Engineer: The target is a Trm112p-like protein from Planctomycetota, possibly a single domain of it.

Target sequence: MSQDDLLALIQCPITQQKLVYADQTLIEEINQRIEQNDVRDQQDQRVQAPLEGGLVSADGKFLYAIRGGIPTLVADRAIALVA

Starting minibinder: NQAQQKIKKIIKFIFIILRRAARYAREIRREIKAAEARPPGPPPRRELRRLRREAREAVRSTNQLLLFLFRNMRKLILEEAQQQ

Backbone model:
């Protein structure tokens, strides 16, 4: 099952835009910040678990965690990538 | 037709997501059991709270993804009905 098949069926829950998989470099950067307790979601809750991967909105503004192979497509859990 | 092909793909993804969710839940349960087997103290209690939270969030994430896929399938069904 290809990544493109899943991406065609889902959308960013905030912007309705297409999603792409996050680069490994971005995931590693976010995970370092999670370790330092520097990451908060859209409900201002601290992100405490490391990311296995992520989906990024086409405009690059929001990241959605993938854990256990399951994307967290929930607006409240989105991680803003731009201040 | 094209709508029916997309509906078949969505059904396949639903089963895949359900299988992944079951596997992930088993993995979290194993970690909870391991933490519960340790002597009581701050590290096991903190880890148990984190793991239980992670389990709840995994269920929520699974439900939201399935809802997203069901809504897309409903749209395709309605679009096909209107073309008749």
């Amino acid at each position: 099952m290809s990544q493109d098949d899943l991406l065609a069926l889902i959308q960013c829950p905030i912007t309705q835009q297409k999603l792409v998989y996050a680069d490994q470099t971005l995931i590693e950067e976010i995970n370092q910040r999670i370790e330092q307790n520097d990451v908060r979601d859209q409900q201002d809750q601290r992100v405490q678990a490391p990311l296995e991967g992520g989906l990024v909105s086409a405009d690059g503004k929001f990241l959605y965690a993938i854990r256990g192979g399951i994307p967290t497509l929930v607006a409240d859990r989105a991680i803003a990538l731009v201040a | 037709n094209q709508a029916q092909q997309k509906i078949k793909k969505i059904i396949k993804f639903i089963f895949i997501i359900l299988r992944r969710a079951a596997r992930y839940a088993r993995e979290i349960r194993r970690e909870i059991k391991a933490a519960e087997a340790r002597p009581p103290g701050p590290p096991p209690r903190r880890e148990l709270r984190r793991l239980r939270r992670e389990a709840r969030e995994a269920v929520r994430s699974t439900n939201q993804l399935l809802l997203f896929l069901f809504r897309n399938m409903r749209k395709l069904i309605l679009e096909e009905a209107q073309q008749q």

Analyst: Every structure and binding outcome here is computed rather than measured.

Engineer: The first round puts arginine in place of the binder's Lys9, which forms a salt bridge from the first helix to the target's Asp5. What happens?

Analyst: Predicted binding is about the same. Arginine loses the bridge and only grazes the target's Met1 and Leu9, suggesting that the ion pair contributes little. The starting design remains the incumbent.

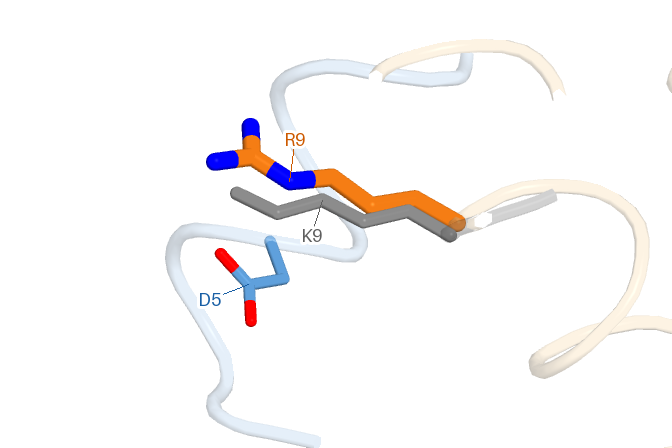
Arginine in place of binder Lys9 near target Asp5, with the old side chain gray, the new one orange and target residues blue. Only one of the repeated predictions is pictured each time, with dashes for its possible hydrogen bonds; the description keeps to bonds found in a majority of the models.

Engineer: What about glutamate in place of Arg20, also in the first helix? The arginine lies against target Gly69 and hydrogen-bonds to its backbone.

Analyst: That is predicted to bind worse. Glutamate merely brushes target Gly68 and Ile70. A carboxylate cannot donate a hydrogen bond to a backbone carbonyl as arginine can, which may explain the loss.

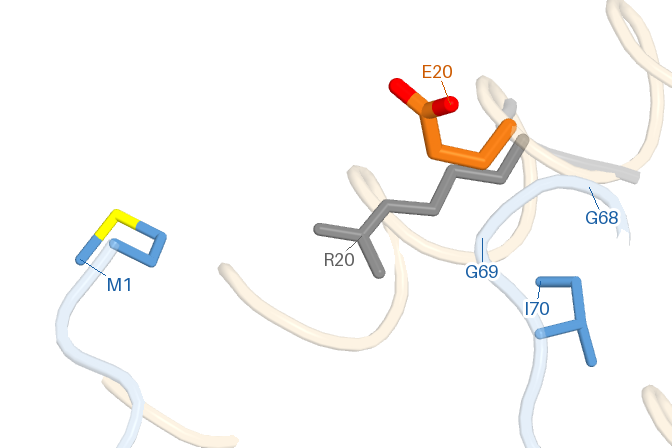
Glutamate in place of Arg20, with target Met1, Gly68, Gly69 and Ile70.

Engineer: And histidine in place of Lys9, the partner of target Asp5?

Analyst: Predicted binding hardly moves, so lysine stays. Histidine makes no lasting contact with the target, another sign that this bridge is dispensable.

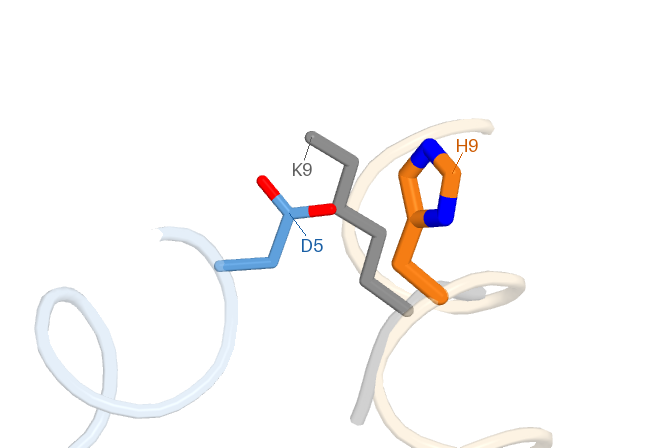
Histidine in place of Lys9, with target Asp5.

Engineer: Take tryptophan in place of binder Ile10, which touches target Leu9, together with glutamine in place of Tyr24, which rests on target Arg67 and Gly68.

Analyst: The pair is predicted to bind worse. Tryptophan still meets Leu9, but glutamine only skims the target's Arg67, Gly68 and Ile70. Among other shifts, binder Arg53 loses its hydrogen bond to target Gln48. Losing the flat ring against the loop could matter, but neither mutation can be blamed separately.

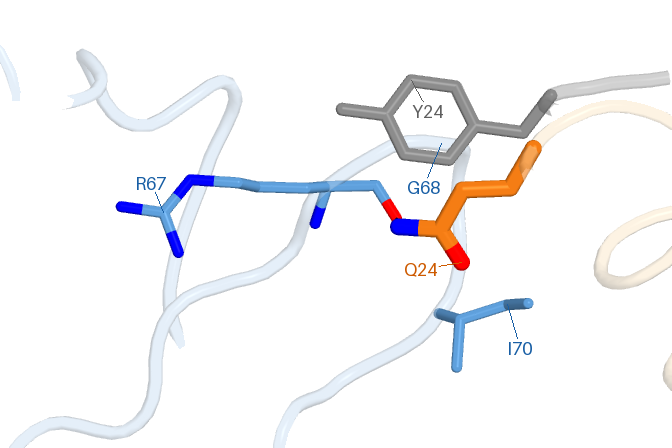
Glutamine in place of Tyr24, with target Arg67, Gly68 and Ile70.

Engineer: In the second helix, Gln64 leans on target Val74. How does threonine in place of Gln64 fare?

Analyst: It comes out about level in predicted binding, and the incumbent stands. Threonine also reaches Val74, so this contact apparently needs neither glutamine's length nor its amide.

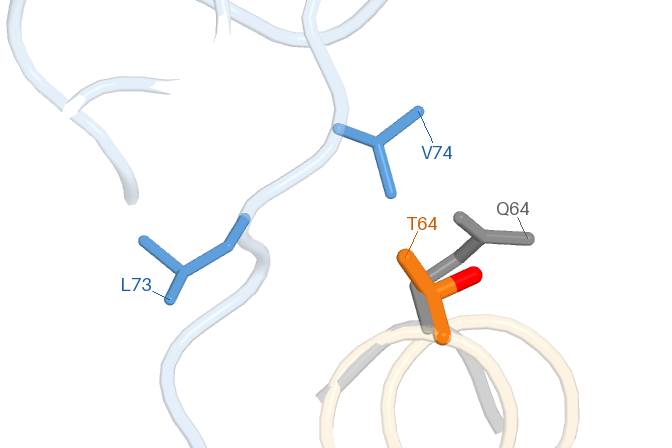
Threonine in place of Gln64, with target Leu73 and Val74.

Engineer: Next is alanine in place of Ser61, in the same helix. The serine sits against target Thr72 and hydrogen-bonds to it.

Analyst: This is predicted to bind better and becomes the incumbent. Alanine keeps the contact with Thr72 without the hydrogen bond. Perhaps that bond did not repay the cost of stripping water from the hydroxyl, and alanine also favors a helix more than serine does.

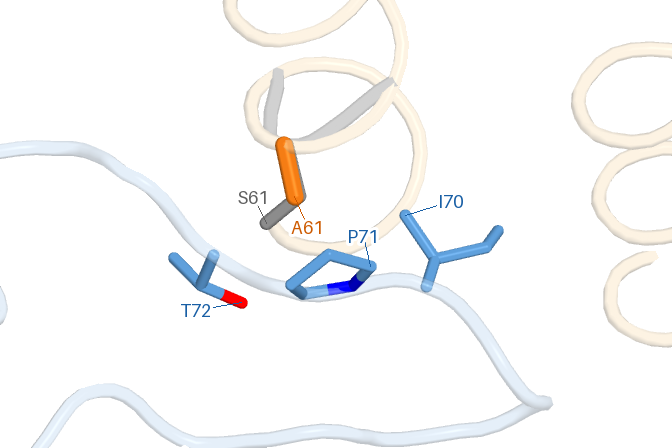
Alanine in place of Ser61, with target Ile70, Pro71 and Thr72.

Engineer: Now methionine in place of Arg20, which bonds to the target's Gly69 backbone, plus tryptophan in place of Phe68, which lies on target Ile10 and Gln11 from the second helix.

Analyst: Together they are predicted to bind worse. Tryptophan keeps the same partners, and binder Glu57 gains packing against target Arg77. Methionine touches Gly69 but loses the hydrogen bond. That is a plausible cause, although the larger ring at 68 could also contribute.

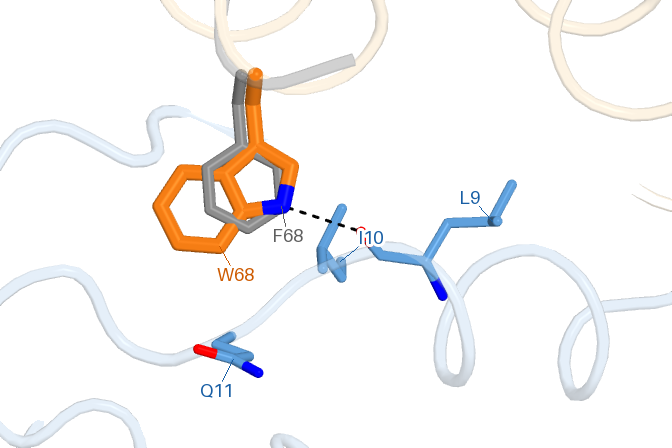
Tryptophan in place of Phe68, with target Leu9, Ile10 and Gln11.

Engineer: What does tyrosine in place of Ala61 do, where the methyl group meets target Thr72?

Analyst: The design is predicted to bind worse. Tyrosine still contacts Thr72 and gains no new partner for all its bulk. The helix probably passes too close to the target loop to house a ring comfortably.

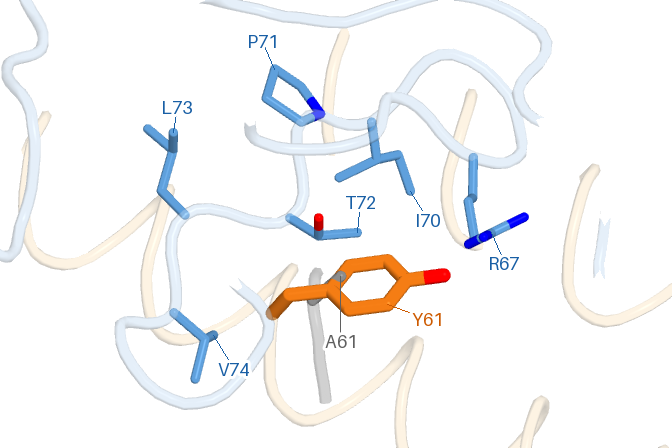
Tyrosine in place of Ala61, with target Arg67 and the stretch from Ile70 to Val74.

Engineer: Consider phenylalanine in place of Arg20 and methionine in place of Ala61. The old residues meet target Gly69 and Thr72, respectively.

Analyst: That combination is predicted to bind far worse, and its placement on the target is too uncertain to read contacts from. Removing the backbone hydrogen bond while crowding position 61 would fit earlier rounds, but this is only an inference.

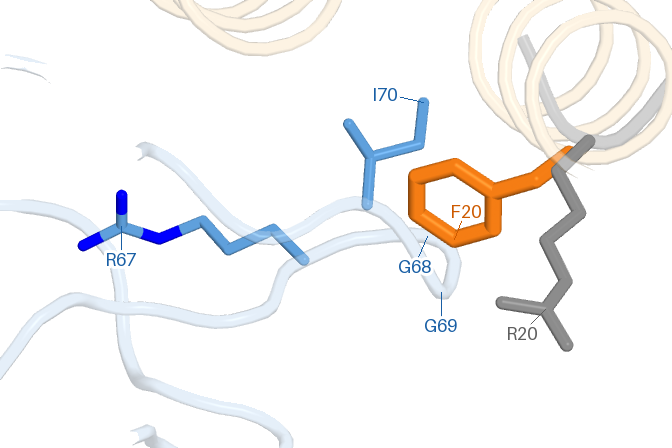
Phenylalanine in place of Arg20, laid onto the earlier design's pose, with target Arg67, Gly68, Gly69 and Ile70.

Engineer: And lysine in place of Arg23, a first-helix residue that just grazes target Gly68?

Analyst: Predicted binding is essentially unchanged, and arginine stays. Lysine makes no persistent contact, but there seems to be little to lose at this edge of the interface.

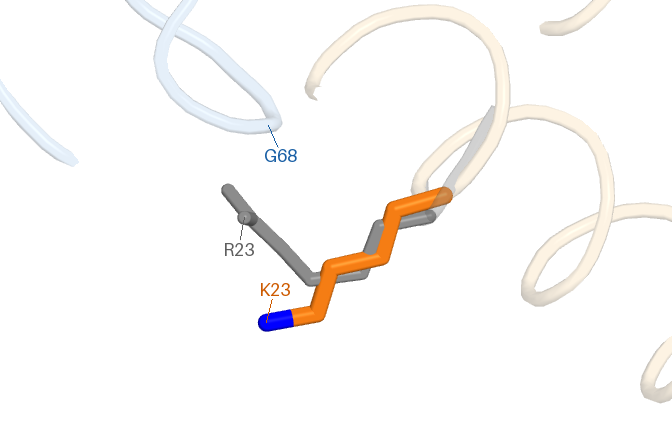
Lysine in place of Arg23, with target Gly68.

Engineer: Binder Lys12 rests against target Met1. What about isoleucine in place of Lys12?

Analyst: The two are predicted to bind about equally, so the incumbent holds. Isoleucine touches Met1 too, and lysine's hydrocarbon stem may already supply all the nonpolar surface needed.

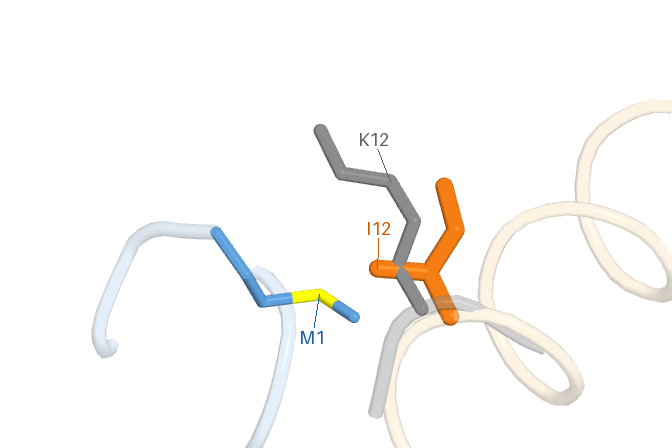
Isoleucine in place of Lys12, with target Met1.

Engineer: What follows from alanine in place of Arg20, the hydrogen-bond partner of target Gly69?

Analyst: It is predicted to bind worse. Alanine has only glancing contact with target Gly68 and Ile70. Since it introduces neither negative charge nor bulk, the result suggests that arginine itself contributes, probably through its reach and its bond to the backbone.

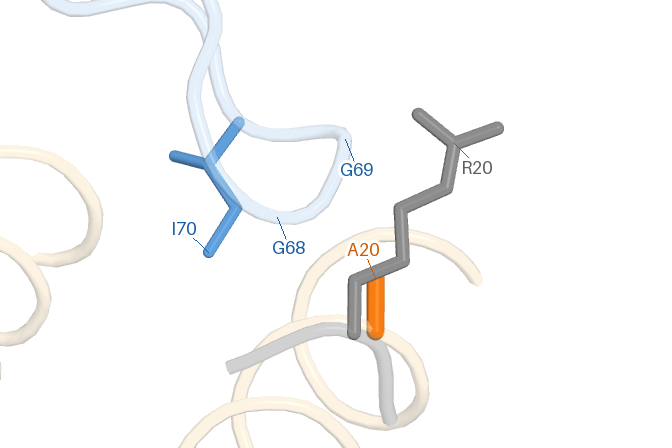
Alanine in place of Arg20, with target Gly68, Gly69 and Ile70.

Engineer: This round pairs aspartate in place of Glu57 with leucine in place of Ala61. In the incumbent, Glu57 forms a salt bridge with target Arg77, and Ala61 touches target Thr72.

Analyst: The variant is predicted to bind worse. Aspartate keeps the bridge, and leucine reaches target Thr72, Val74 and Arg77. The first helix also gains some contacts, but binder Arg60 loses its salt bridge to target Asp76. Leucine may be pushing its neighbors out of position, though the two mutations are not separated.

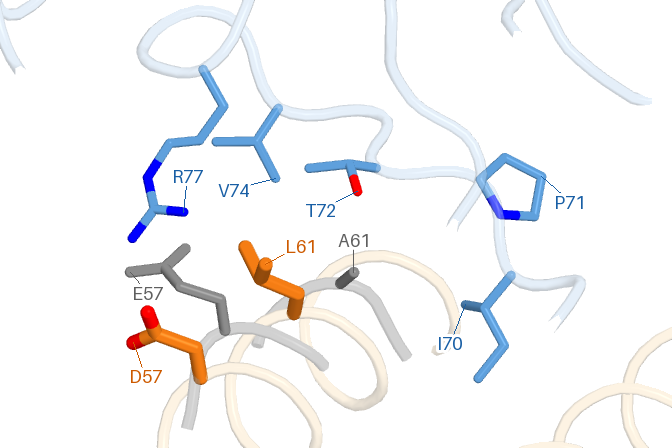
Leucine in place of Ala61 and aspartate in place of Glu57, with target Ile70, Pro71, Thr72, Val74 and Arg77.

Engineer: What about glycine in place of Glu57, the residue paired with target Arg77?

Analyst: Predicted binding stays about level, and glutamate is retained. Glycine has no regular contact with the target, while binder Asn72 gains one with target Leu9. The bridge looks expendable, perhaps because water competes for both charges.

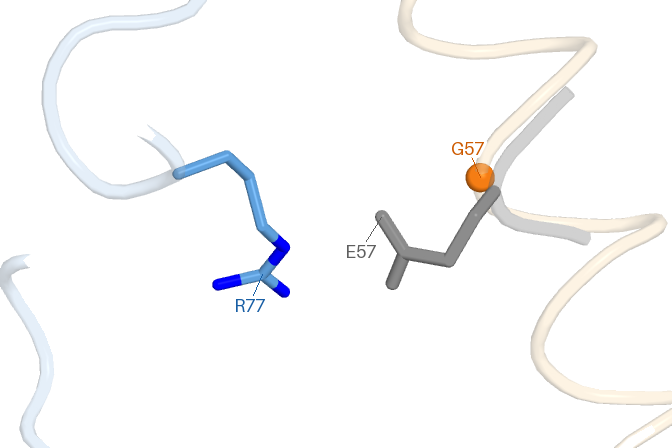
Glycine in place of Glu57, with target Arg77.

Engineer: Then proline in place of Tyr24, whose ring covers target Arg67 and Gly68?

Analyst: The design is predicted to bind far worse. Position 24 loses its hold on the target, although binder Asn72 picks up target Leu9. Proline lacks the backbone NH that a helix needs, so it probably distorts the first helix as well as removing the aromatic contact.

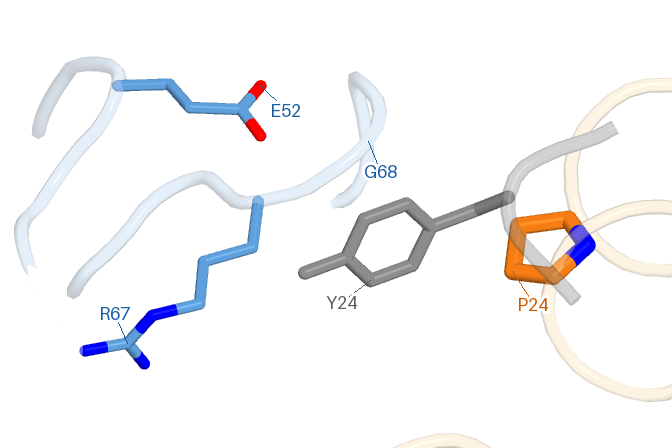
Proline in place of Tyr24, with target Glu52, Arg67 and Gly68.

Engineer: How about arginine in place of Phe68, which sits on target Ile10 and Gln11?

Analyst: It is predicted to bind better and takes over as the incumbent. Arginine lies against target Pro13 and Leu73 instead. No salt bridge appears, so the gain may come from a long, flexible chain reaching nonpolar surface that the rigid ring misses.

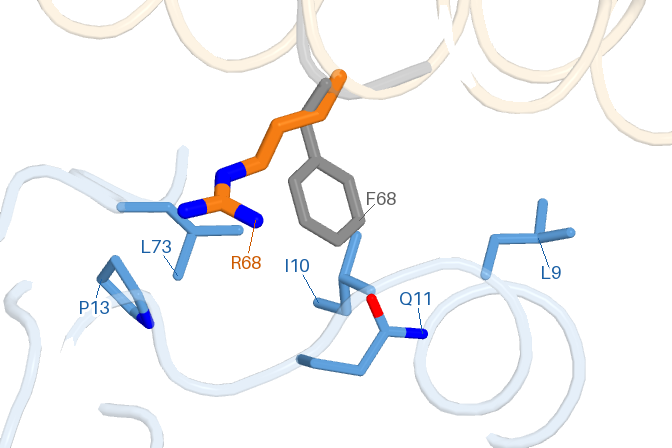
Arginine in place of Phe68, with target Leu9, Ile10, Gln11, Pro13 and Leu73.

Engineer: Now valine in place of Ala25, which has no sustained target contact, along with methionine in place of Arg68, which meets target Pro13 and Leu73.

Analyst: This pair is predicted to bind better, and both mutations enter the incumbent. Methionine keeps target Leu73, gives up Pro13 and recovers Ile10 and Gln11. Binder Asn72 adds a hydrogen bond to target Gln11, and binder Lys9 settles against target Leu9. A flexible, uncharged chain plausibly suits this largely nonpolar patch. Valine stays clear of the target, but it could act through the binder's fold, so the credit remains unassigned.

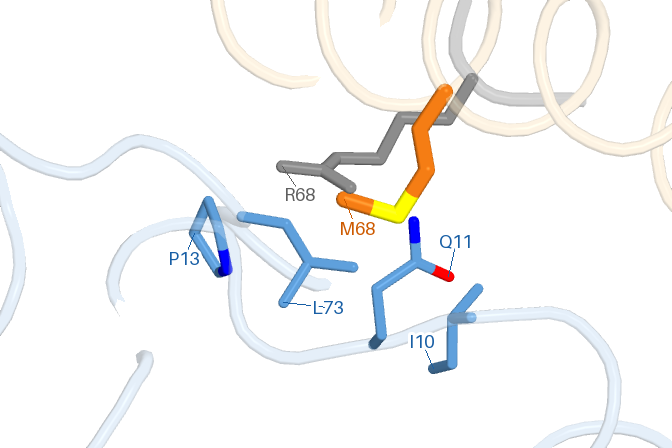
Methionine in place of Arg68, with target Ile10, Gln11, Pro13 and Leu73.

Engineer: Binder Ala21 is only lightly in touch with target Ile70. What about isoleucine in place of Ala21?

Analyst: Predicted binding is much the same, so alanine stays. Both the new isoleucine and binder Arg20 now press against Ile70. The contacts do not explain why that brings no gain.

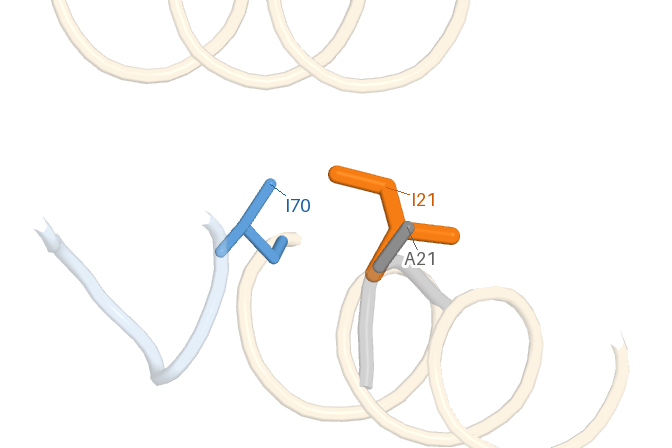
Isoleucine in place of Ala21, with target Ile70.

Engineer: And tyrosine in place of Arg53, which hydrogen-bonds from the second helix to target Gln48?

Analyst: It is predicted to bind about as well, leaving the incumbent unchanged. Tyrosine hydrogen-bonds to target Arg77 instead, so one polar contact may simply substitute for another.

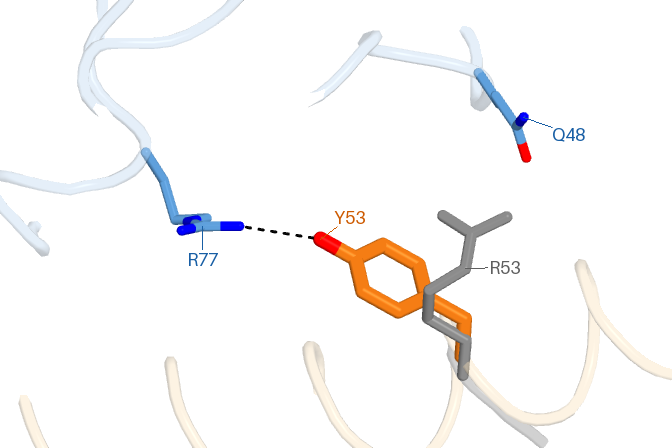
Tyrosine in place of Arg53, with target Gln48 and Arg77.

Engineer: Which design is best overall?

Analyst: The one with valine in place of Ala25, alanine in place of Ser61 and methionine in place of Phe68. It is predicted to bind far better than the starting design, and its interface is modelled with confidence.

Final sequence: NQAQQKIKKIIKFIFIILRRAARYVREIRREIKAAEARPPGPPPRRELRRLRREAREAVRATNQLLLMLFRNMRKLILEEAQQQ

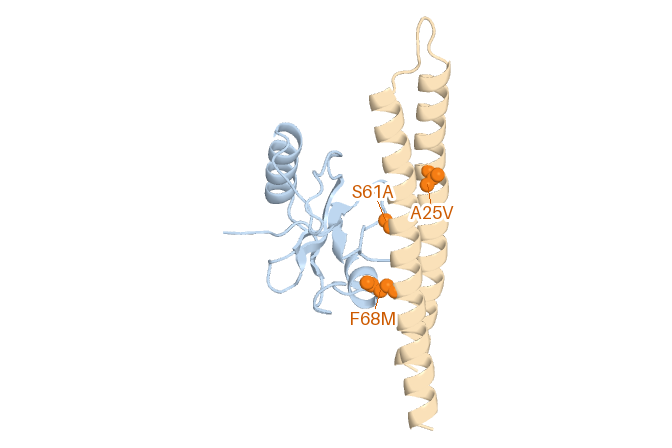
The final complex, with the target pale blue, the binder pale orange and the side chains that differ from the start as orange spheres.

Engineer: So what does this target want from a binder?

Analyst: The predictions favor two helices fitted closely against its loop from Arg67 to Val74 and its N-terminal region. On the binder's first helix, they favor arginine at 20 to bond with the target's Gly69 backbone, and probably an aromatic ring at 24. On the second, they favor a small nonpolar residue at 61 against target Thr72, and a long, flexible one at 68 that reaches target Leu73, with methionine in the best design.

Binder Phe13, Leu65 and Leu69 supply further nonpolar contacts, and Arg60 and Asn72 polar ones, though none is varied here. Positions 9, 12, 21, 23, 53, 57 and 64 tolerate the single mutations tried, even where a salt bridge disappears. The predictions argue against replacing Arg20, adding bulk at 61 or putting proline at 24, and against assuming that more contacts mean tighter binding.